The target is a histidine phosphatase family protein from an Acidimicrobiales bacterium. The site is a helix and its neighbouring loops, where a proline-rich, water-repelling patch lies close to several positively charged side chains.

Target sequence: MPTPAEPPPSIHLIRHAQAGSRARWDGDDELRPLSERGARQAELIATALAPAGIDEVWTSRYVRCRQTVEPLGAALDVQVHDHATLAEGGWGTDALDALLAAVAEGRTVAACSHGDVLPSLVAAAVRRGATLVGPPAPKKGGRYTCTVVDGQIGRIIGYPPPDRDD

The binder is a helical miniprotein of 86 residues.

Starting sequence: QSEAEELQEMLDEADDPKEMFKVIERLMYIAIEYGLDDEFYELNRVYYGYDPDDPDELDGEVIEEFEKKFRELIQKVVDRLRELEQ

Predicted complex (target, then binder):
């Protein structure tokens, strides 16, 4: 019998999927898109998270982040919203506080960001008392689920990128 | 045996990228636990910049740079832990 008192996750953190080669991209880095593998990862993330009760999908303004969660937004029939705290170079504590505010209003949020922002967000949550199960930083296409208890993250569980084989 | 001594032994023994990657993961947990923010950010830059399961990330030149950074970062964390132990 499952443990009936455990709360469902209210926050889903997603590191953008595999992007195209940075070395071969000569345009604005914000416009660098997902690779073909990254596009497949985005579809698999949508499949994994479609049943998760997500109300809102937030993303960094970077194309690779938006592309990672657009399939999820389509599966949920919700708009994907840019959120400034998720941009590369941002402070993870600002993103954490924005997410906690949304959860306090009763929302379940999926948020897509970068390899610098998400680890600092996770570290801040752990310093505030959260338990981390999984790596302290996500790989491209990896994600975390987070419970929220009394206005703070309680448990963080990491998941590897979805296209790792059986 | 202190945590710093254990890490120093891991530095001396690690010799392939997958083992080094696991050591960096442990170092990041330690940096969170002890509030070593600067070290955490440096560890994270190495950690998310390499993916040994991605064929495009497996380049002899990139692996050599990773190994150099790995050894530098362990030593920094070891030094910080020794300071905190005093």
């Amino acid at each position: 019998m499952p443990t009936p008192a455990e709360p469902p996750p209210s926050i889903h953190l997603i590191r953008h999927a595999q992007a195209g080669s940075r070395a071969r991209w000569d345009g604005d880095d914000e416009l660098r898109p997902l690779s073909e593998r990254g596009a497949r990862q985005a579809e698999l993330i949508a499949t994994a998270l479609a049943p998760a009760g997500i109300d809102e999908v937030w993303t960094s303004r970077y194309v690779r982040c938006r592309q990672t969660v657009e399939p999820l937004g389509a599966a949920l029939d919700v708009q994907v919203h840019d959120h400034a705290t998720l941009a590369e170079g941002g402070w993870g504590t600002d993103a954490l506080d924005a997410l906690l505010a949304a959860v306090a209003e009763g929302r379940t949020v999926a948020a897509c960001s970068h390899g610098d922002v998400l680890p600092s967000l996770v570290a801040a949550a752990v310093r505030r008392g959260a338990t981390l199960v999984g790596p302290p930083a996500p790989k491209k296409g990896g994600r975390y689920t987070c419970t929220v208890v009394d206005g703070q993250i309680g448990r963080i569980i990491g998941y590897p990128p979805p296209d790792r084989d059986d | 045996q202190s945590e710093a001594e254990e890490l120093q032994e891991m530095l001396d023994e690690a010799d392939d990228p997958k083992e080094m990657f696991k050591v960096i993961e442990r170092l990041m947990y330690i940096a969170i636990e002890y509030g070593l923010d600067d070290e955490f950010y440096e560890l994270n830059r190495v950690y998310y910049g390499y993916d040994p399961d991605d064929p495009d990330e497996l380049d002899g030149e990139v692996i050599e740079e990773f190994e150099k950074k790995f050894r530098e970062l362990i030593q920094k964390v070891v030094d910080r832990l020794r300071e905190l132990e005093q």

Its second and third helices, and the loop after them, face the target. All structures and effects here come from computer prediction, not from measurement. Every change is in the binder, and each mutant is compared with the parent sequence, the best design up to that point.

## Positions 40 and 47

Is a mutant with Phe40 to Tyr and Tyr47 to Ala predicted to be the better binder? No, it is predicted to be worse. In the third helix, Tyr40 keeps the old contacts with the target's Pro119 and Ala123 and adds a hydrogen bond to the Pro119 backbone. Ala47, however, loses touch with the target's Ala137. This mutant alone cannot separate the two effects.

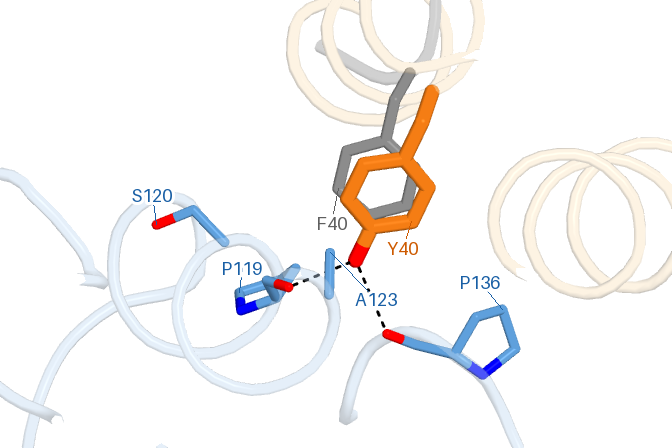
Phe40 to Tyr near the target's Pro119 and Ala123, with the old side chain gray, the new one orange and target residues blue. The close-ups each come from a single predicted structure, whose polar contacts are dashed; the discussion ignores those that don't recur across predictions.

## Position 47

With Tyr47 to Gly, would the binder hold on more firmly? No, far less firmly, the prediction says, and it finds no reliable placement on the target. Glycine removes the ring that rested against the target's Ala137, and its flexibility may also weaken the third helix.

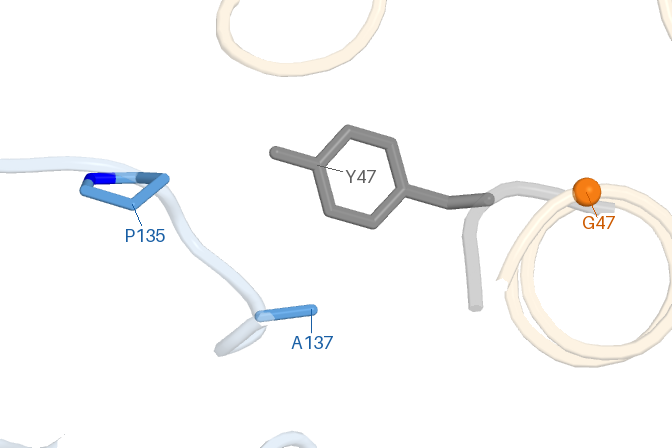
Tyr47 to Gly, laid onto the parent's pose, near the target's Pro135 and Ala137.

## Position 41

Is the effect of Tyr41 to Glu on affinity positive, negative or null? The predicted effect is strongly positive. Tyrosine only leans on the target's Ser120, while glutamate keeps that contact and adds a hydrogen bond. A serine hydroxyl plausibly suits a carboxylate better than a bulky ring, though contacts along the binder's second helix shift too. Glu41 joins the parent sequence.

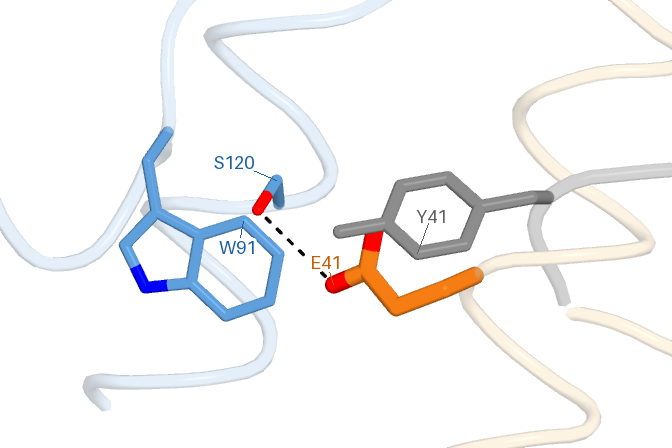
Tyr41 to Glu beside the target's Ser120 and Trp91.

## Position 25

Does Glu25 to Leu bind better or worse than the parent sequence? Neither: predicted binding is about the same. This second-helix residue trades contact with the target's Ala137 for Pro136, so a greasier side chain seems only to rearrange the packing. Glu25 stays.

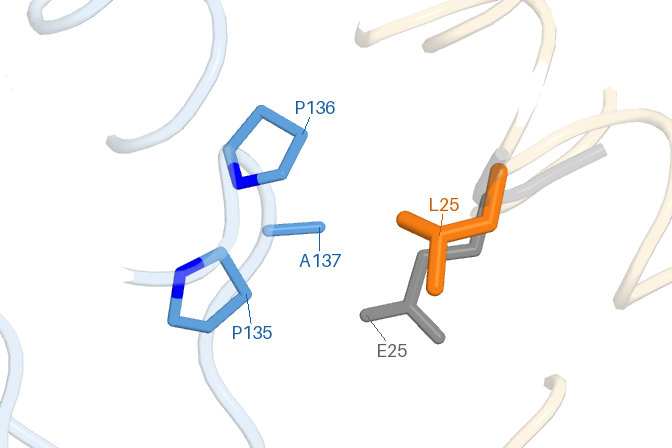
Glu25 to Leu near the target's Pro135, Pro136 and Ala137.

## Position 29

Is binding preserved with Tyr29 to Phe? Yes, it is predicted to be essentially preserved. Both rings lie against the target's Gly134, Pro135 and Pro136. Aromatic rings stack well on proline, and the hydroxyl appears dispensable. With nothing gained, Tyr29 stays.

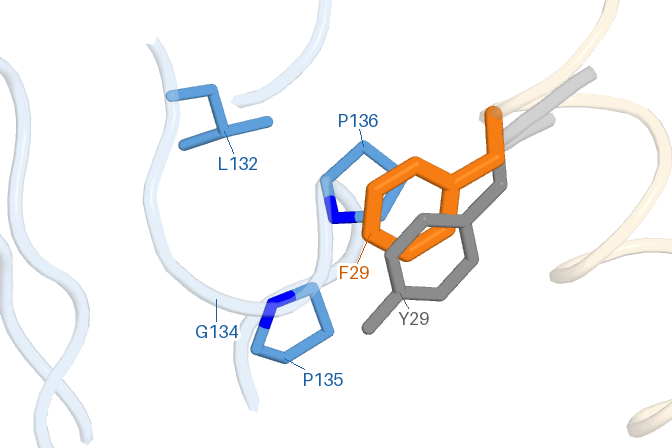
Tyr29 to Phe beside the target's Gly134, Pro135 and Pro136.

## Position 53

Is the Asp53 to Ser mutant predicted to bind better? No, worse. From the loop after the third helix, aspartate forms a salt bridge with the target's Arg15 and a hydrogen bond to the backbone of its Lys140. Serine keeps neither, which suggests this positive patch favors a negative partner.

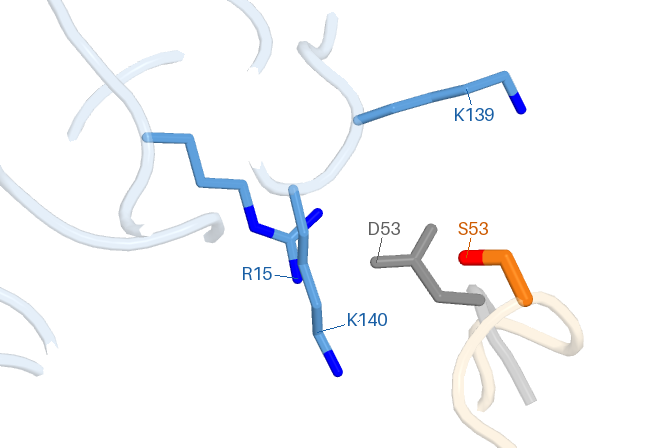
Asp53 to Ser near the target's Arg15, Lys139 and Lys140.

## Positions 32 and 53

Would Ile32 to Met together with Asp53 to Glu tighten the grip? Yes, the modelled grip is firmer. In the second helix, flexible Met32 keeps the target's Ala123 and Val126 and reaches Leu132 in place of Pro136. Glu53 retains the aspartate's salt bridge and hydrogen bond, and also touches the target's Lys139. Either change could be responsible, and both enter the parent sequence.

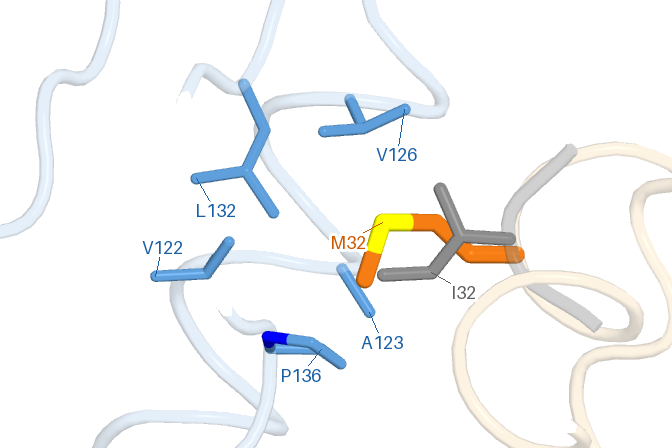
Ile32 to Met among the target's Ala123, Val126, Leu132 and Pro136.

## Position 74

What does Ile74 to Val do to affinity? Next to nothing, as computed. Neither side chain makes lasting contact with the target from the fourth helix, and trimming a methyl group there appears tolerated. Ile74 stays.

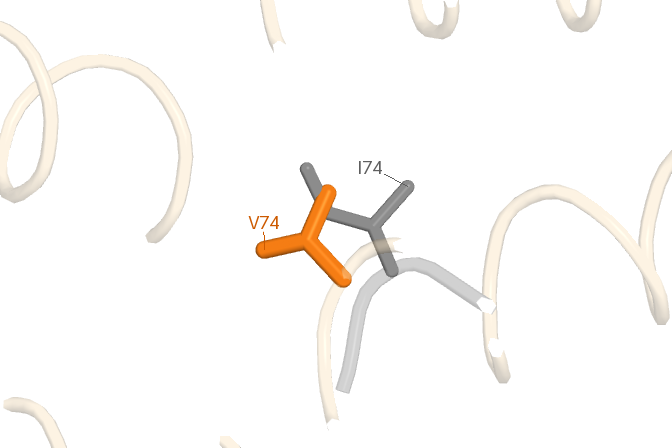
Ile74 to Val, with no target residue close enough to show.

## Position 47 again

Does Tyr47 to His bind better or worse? Neither, according to the prediction. Histidine only grazes the target's Ala137, so close packing there seems optional. Set beside glycine, this suggests that a substantial side chain or a steady helix matters more. The parent keeps Tyr47.

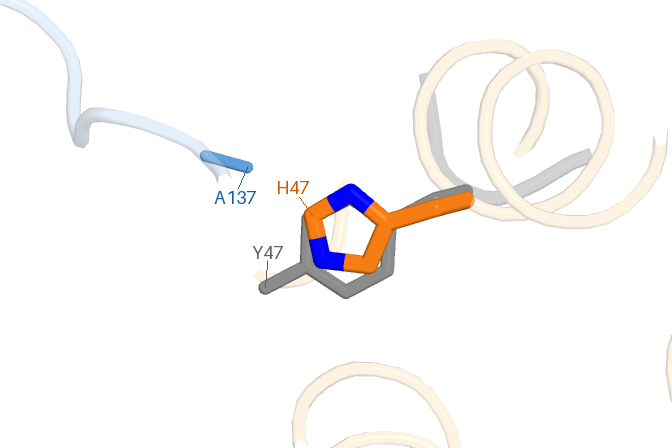
Tyr47 to His near the target's Ala137.

## Position 29 again

Does binding survive Tyr29 to Phe in the current parent sequence? Yes, it is predicted to be much the same. Phenylalanine gives up the target's Leu132 but still covers Pro136, probably the more important partner. Tyr29 remains.

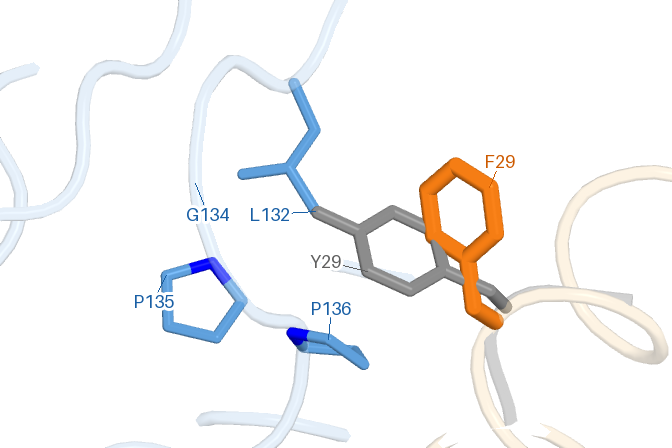
Tyr29 to Phe near the target's Leu132 and Pro136.

## Positions 29 and 40

Do Tyr29 to Leu and Phe40 to Val make a better predicted binder? No, a worse one. Leu29 holds the target's Pro136 but loses Leu132, while Val40 loses Pro119 and hardly reaches Ala123. The shrunken residue 40 is a likely culprit, although neither change is tested alone.

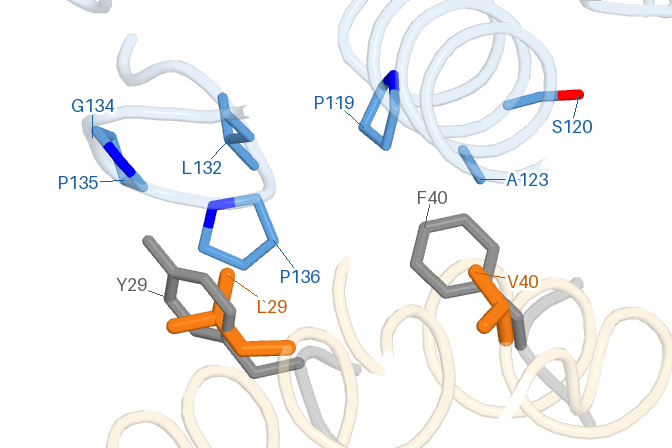
Tyr29 to Leu and Phe40 to Val near the target's Pro119, Ala123, Leu132 and Pro136.

## Position 40

Would Phe40 to Tyr by itself hold the target more firmly? No, less firmly in the prediction. Tyrosine keeps the target's Pro119 and Ala123, adds Pro136 and again hydrogen bonds to the Pro119 backbone. Meanwhile, the binder's Glu25 and Met28 lose contact with that Pro136. The hydroxyl may crowd a snug, nonpolar spot, costing more than its bond returns.

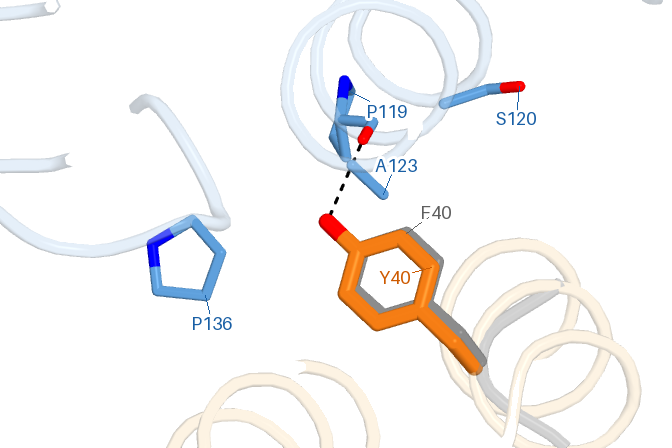
Phe40 to Tyr among the target's Pro119, Ala123 and Pro136.

## Position 37

Does Asp37 to Glu raise or lower affinity? The predicted effect is null. Either acid forms a salt bridge from the third helix to the target's Arg127, whose long, flexible side chain can presumably accommodate both lengths. Asp37 stays.

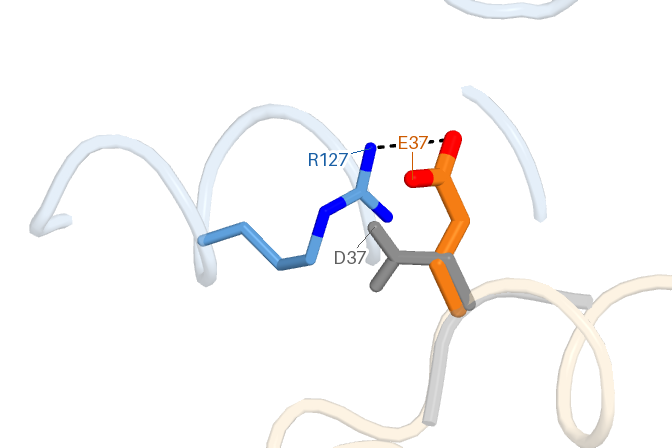
Asp37 to Glu beside the target's Arg127.

## Position 11

Does Leu11 to Lys bind better or worse than the parent sequence? Better; predicted binding improves. Neither residue has steady contact with the target from the first helix. Elsewhere, the binder's Met32 gains the target's Pro136, and its Tyr48 hydrogen bonds to the target's Glu88. Both contacts also appear in mutants that fare no better than their parent, so the gain is unexplained. Lys11 is carried forward.

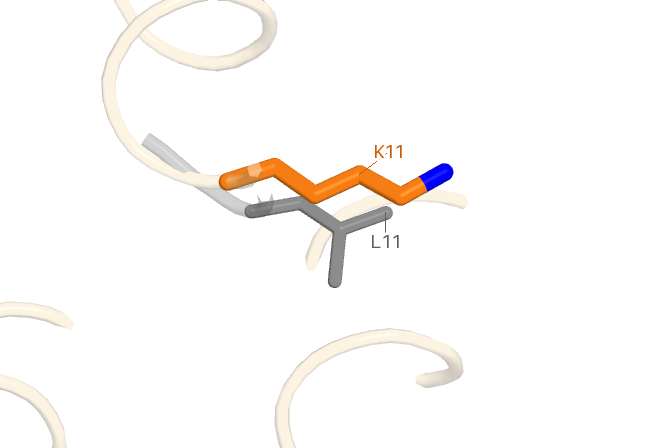
Leu11 to Lys, with no target residue close enough to show.

## Positions 49 and 71

Is binding preserved with Gly49 to Tyr and Arg71 to Tyr? Yes, it is predicted to be about unchanged. These positions, in the third and fourth helices, make no steady contact with the target before or after, so the new rings seem to have nothing to grip. Neither is kept.

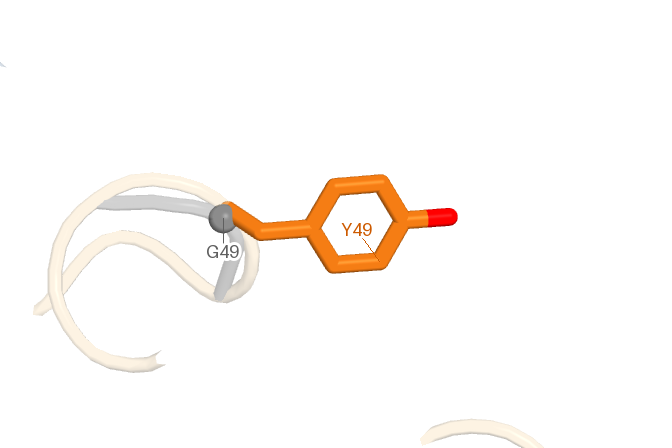
Gly49 to Tyr, with no target residue close enough to show.

## Position 31

Is Ala31 to Leu predicted to improve the binder? No, it comes out worse. Neither residue engages the target, yet the binder's Glu53 loses its salt bridge with the target's Arg15. Extra bulk in the second helix may disturb the binder's own packing and shift the interface.

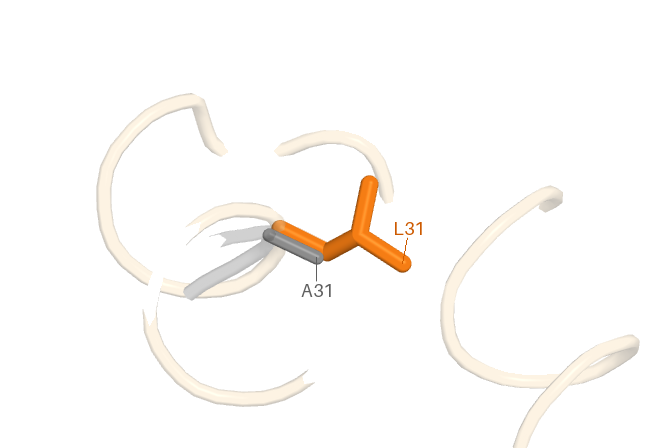
Ala31 to Leu, with no target residue close enough to show.

## Position 8

Would Gln8 to Leu give a firmer hold? No, the computed hold is weaker. This first-helix position stays clear of the target with either residue. The binder's Met32 loses the target's Pro136 and its Tyr48 loses the target's Glu88, while other contacts form. These shifts offer no clear cause.

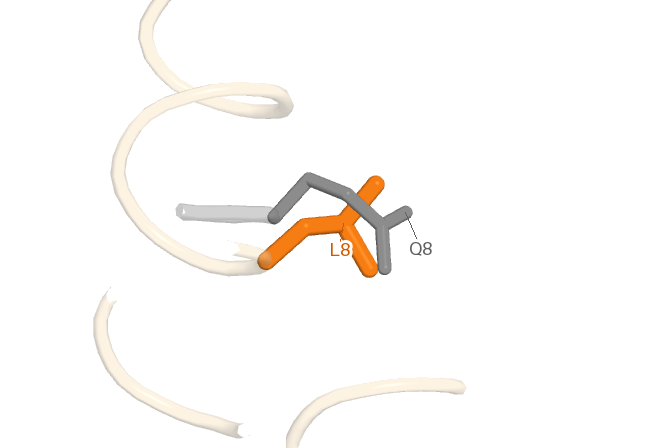
Gln8 to Leu, with no target residue close enough to show.

## What this target wants

The best design carries Leu11 to Lys, Ile32 to Met, Tyr41 to Glu and Asp53 to Glu. It is predicted to bind far better than the starting sequence, with a confidently modelled interface.

Final sequence: QSEAEELQEMKDEADDPKEMFKVIERLMYIAMEYGLDDEFEELNRVYYGYDPEDPDELDGEVIEEFEKKFRELIQKVVDRLRELEQ

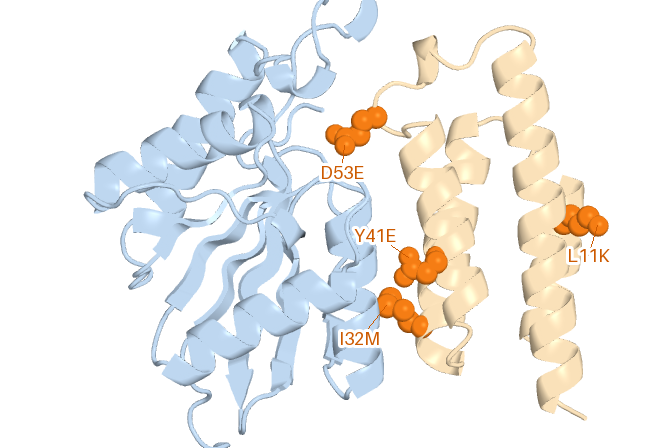
The final complex, with the target pale blue, the binder pale orange and the changed side chains as orange spheres.

The predictions favor a nonpolar centre: Phe40 on the target's Pro119 and Ala123, Met32 across its Ala123, Val126, Leu132 and Pro136, and either Tyr or Phe at 29 against Pro136. Position 47 does well with Tyr or His. The binder's Met28, Asn44, Tyr48 and Asp51 also meet the target, but are never varied.

Around that centre, the predictions favor acids. Glu41, facing the target's Ser120, gives the largest gain. An acid at 53 pairs with the target's Arg15, and either Asp or Glu at 37 pairs with its Arg127. Away from the interface, Lys11 is favored for unclear reasons.

They disfavor glycine at 47, serine at 53, tyrosine at 40 despite its extra hydrogen bond, and leucine at 8 or 31. Alanine at 47, valine at 40 and leucine at 29 are also suspect, though each appears only alongside another change.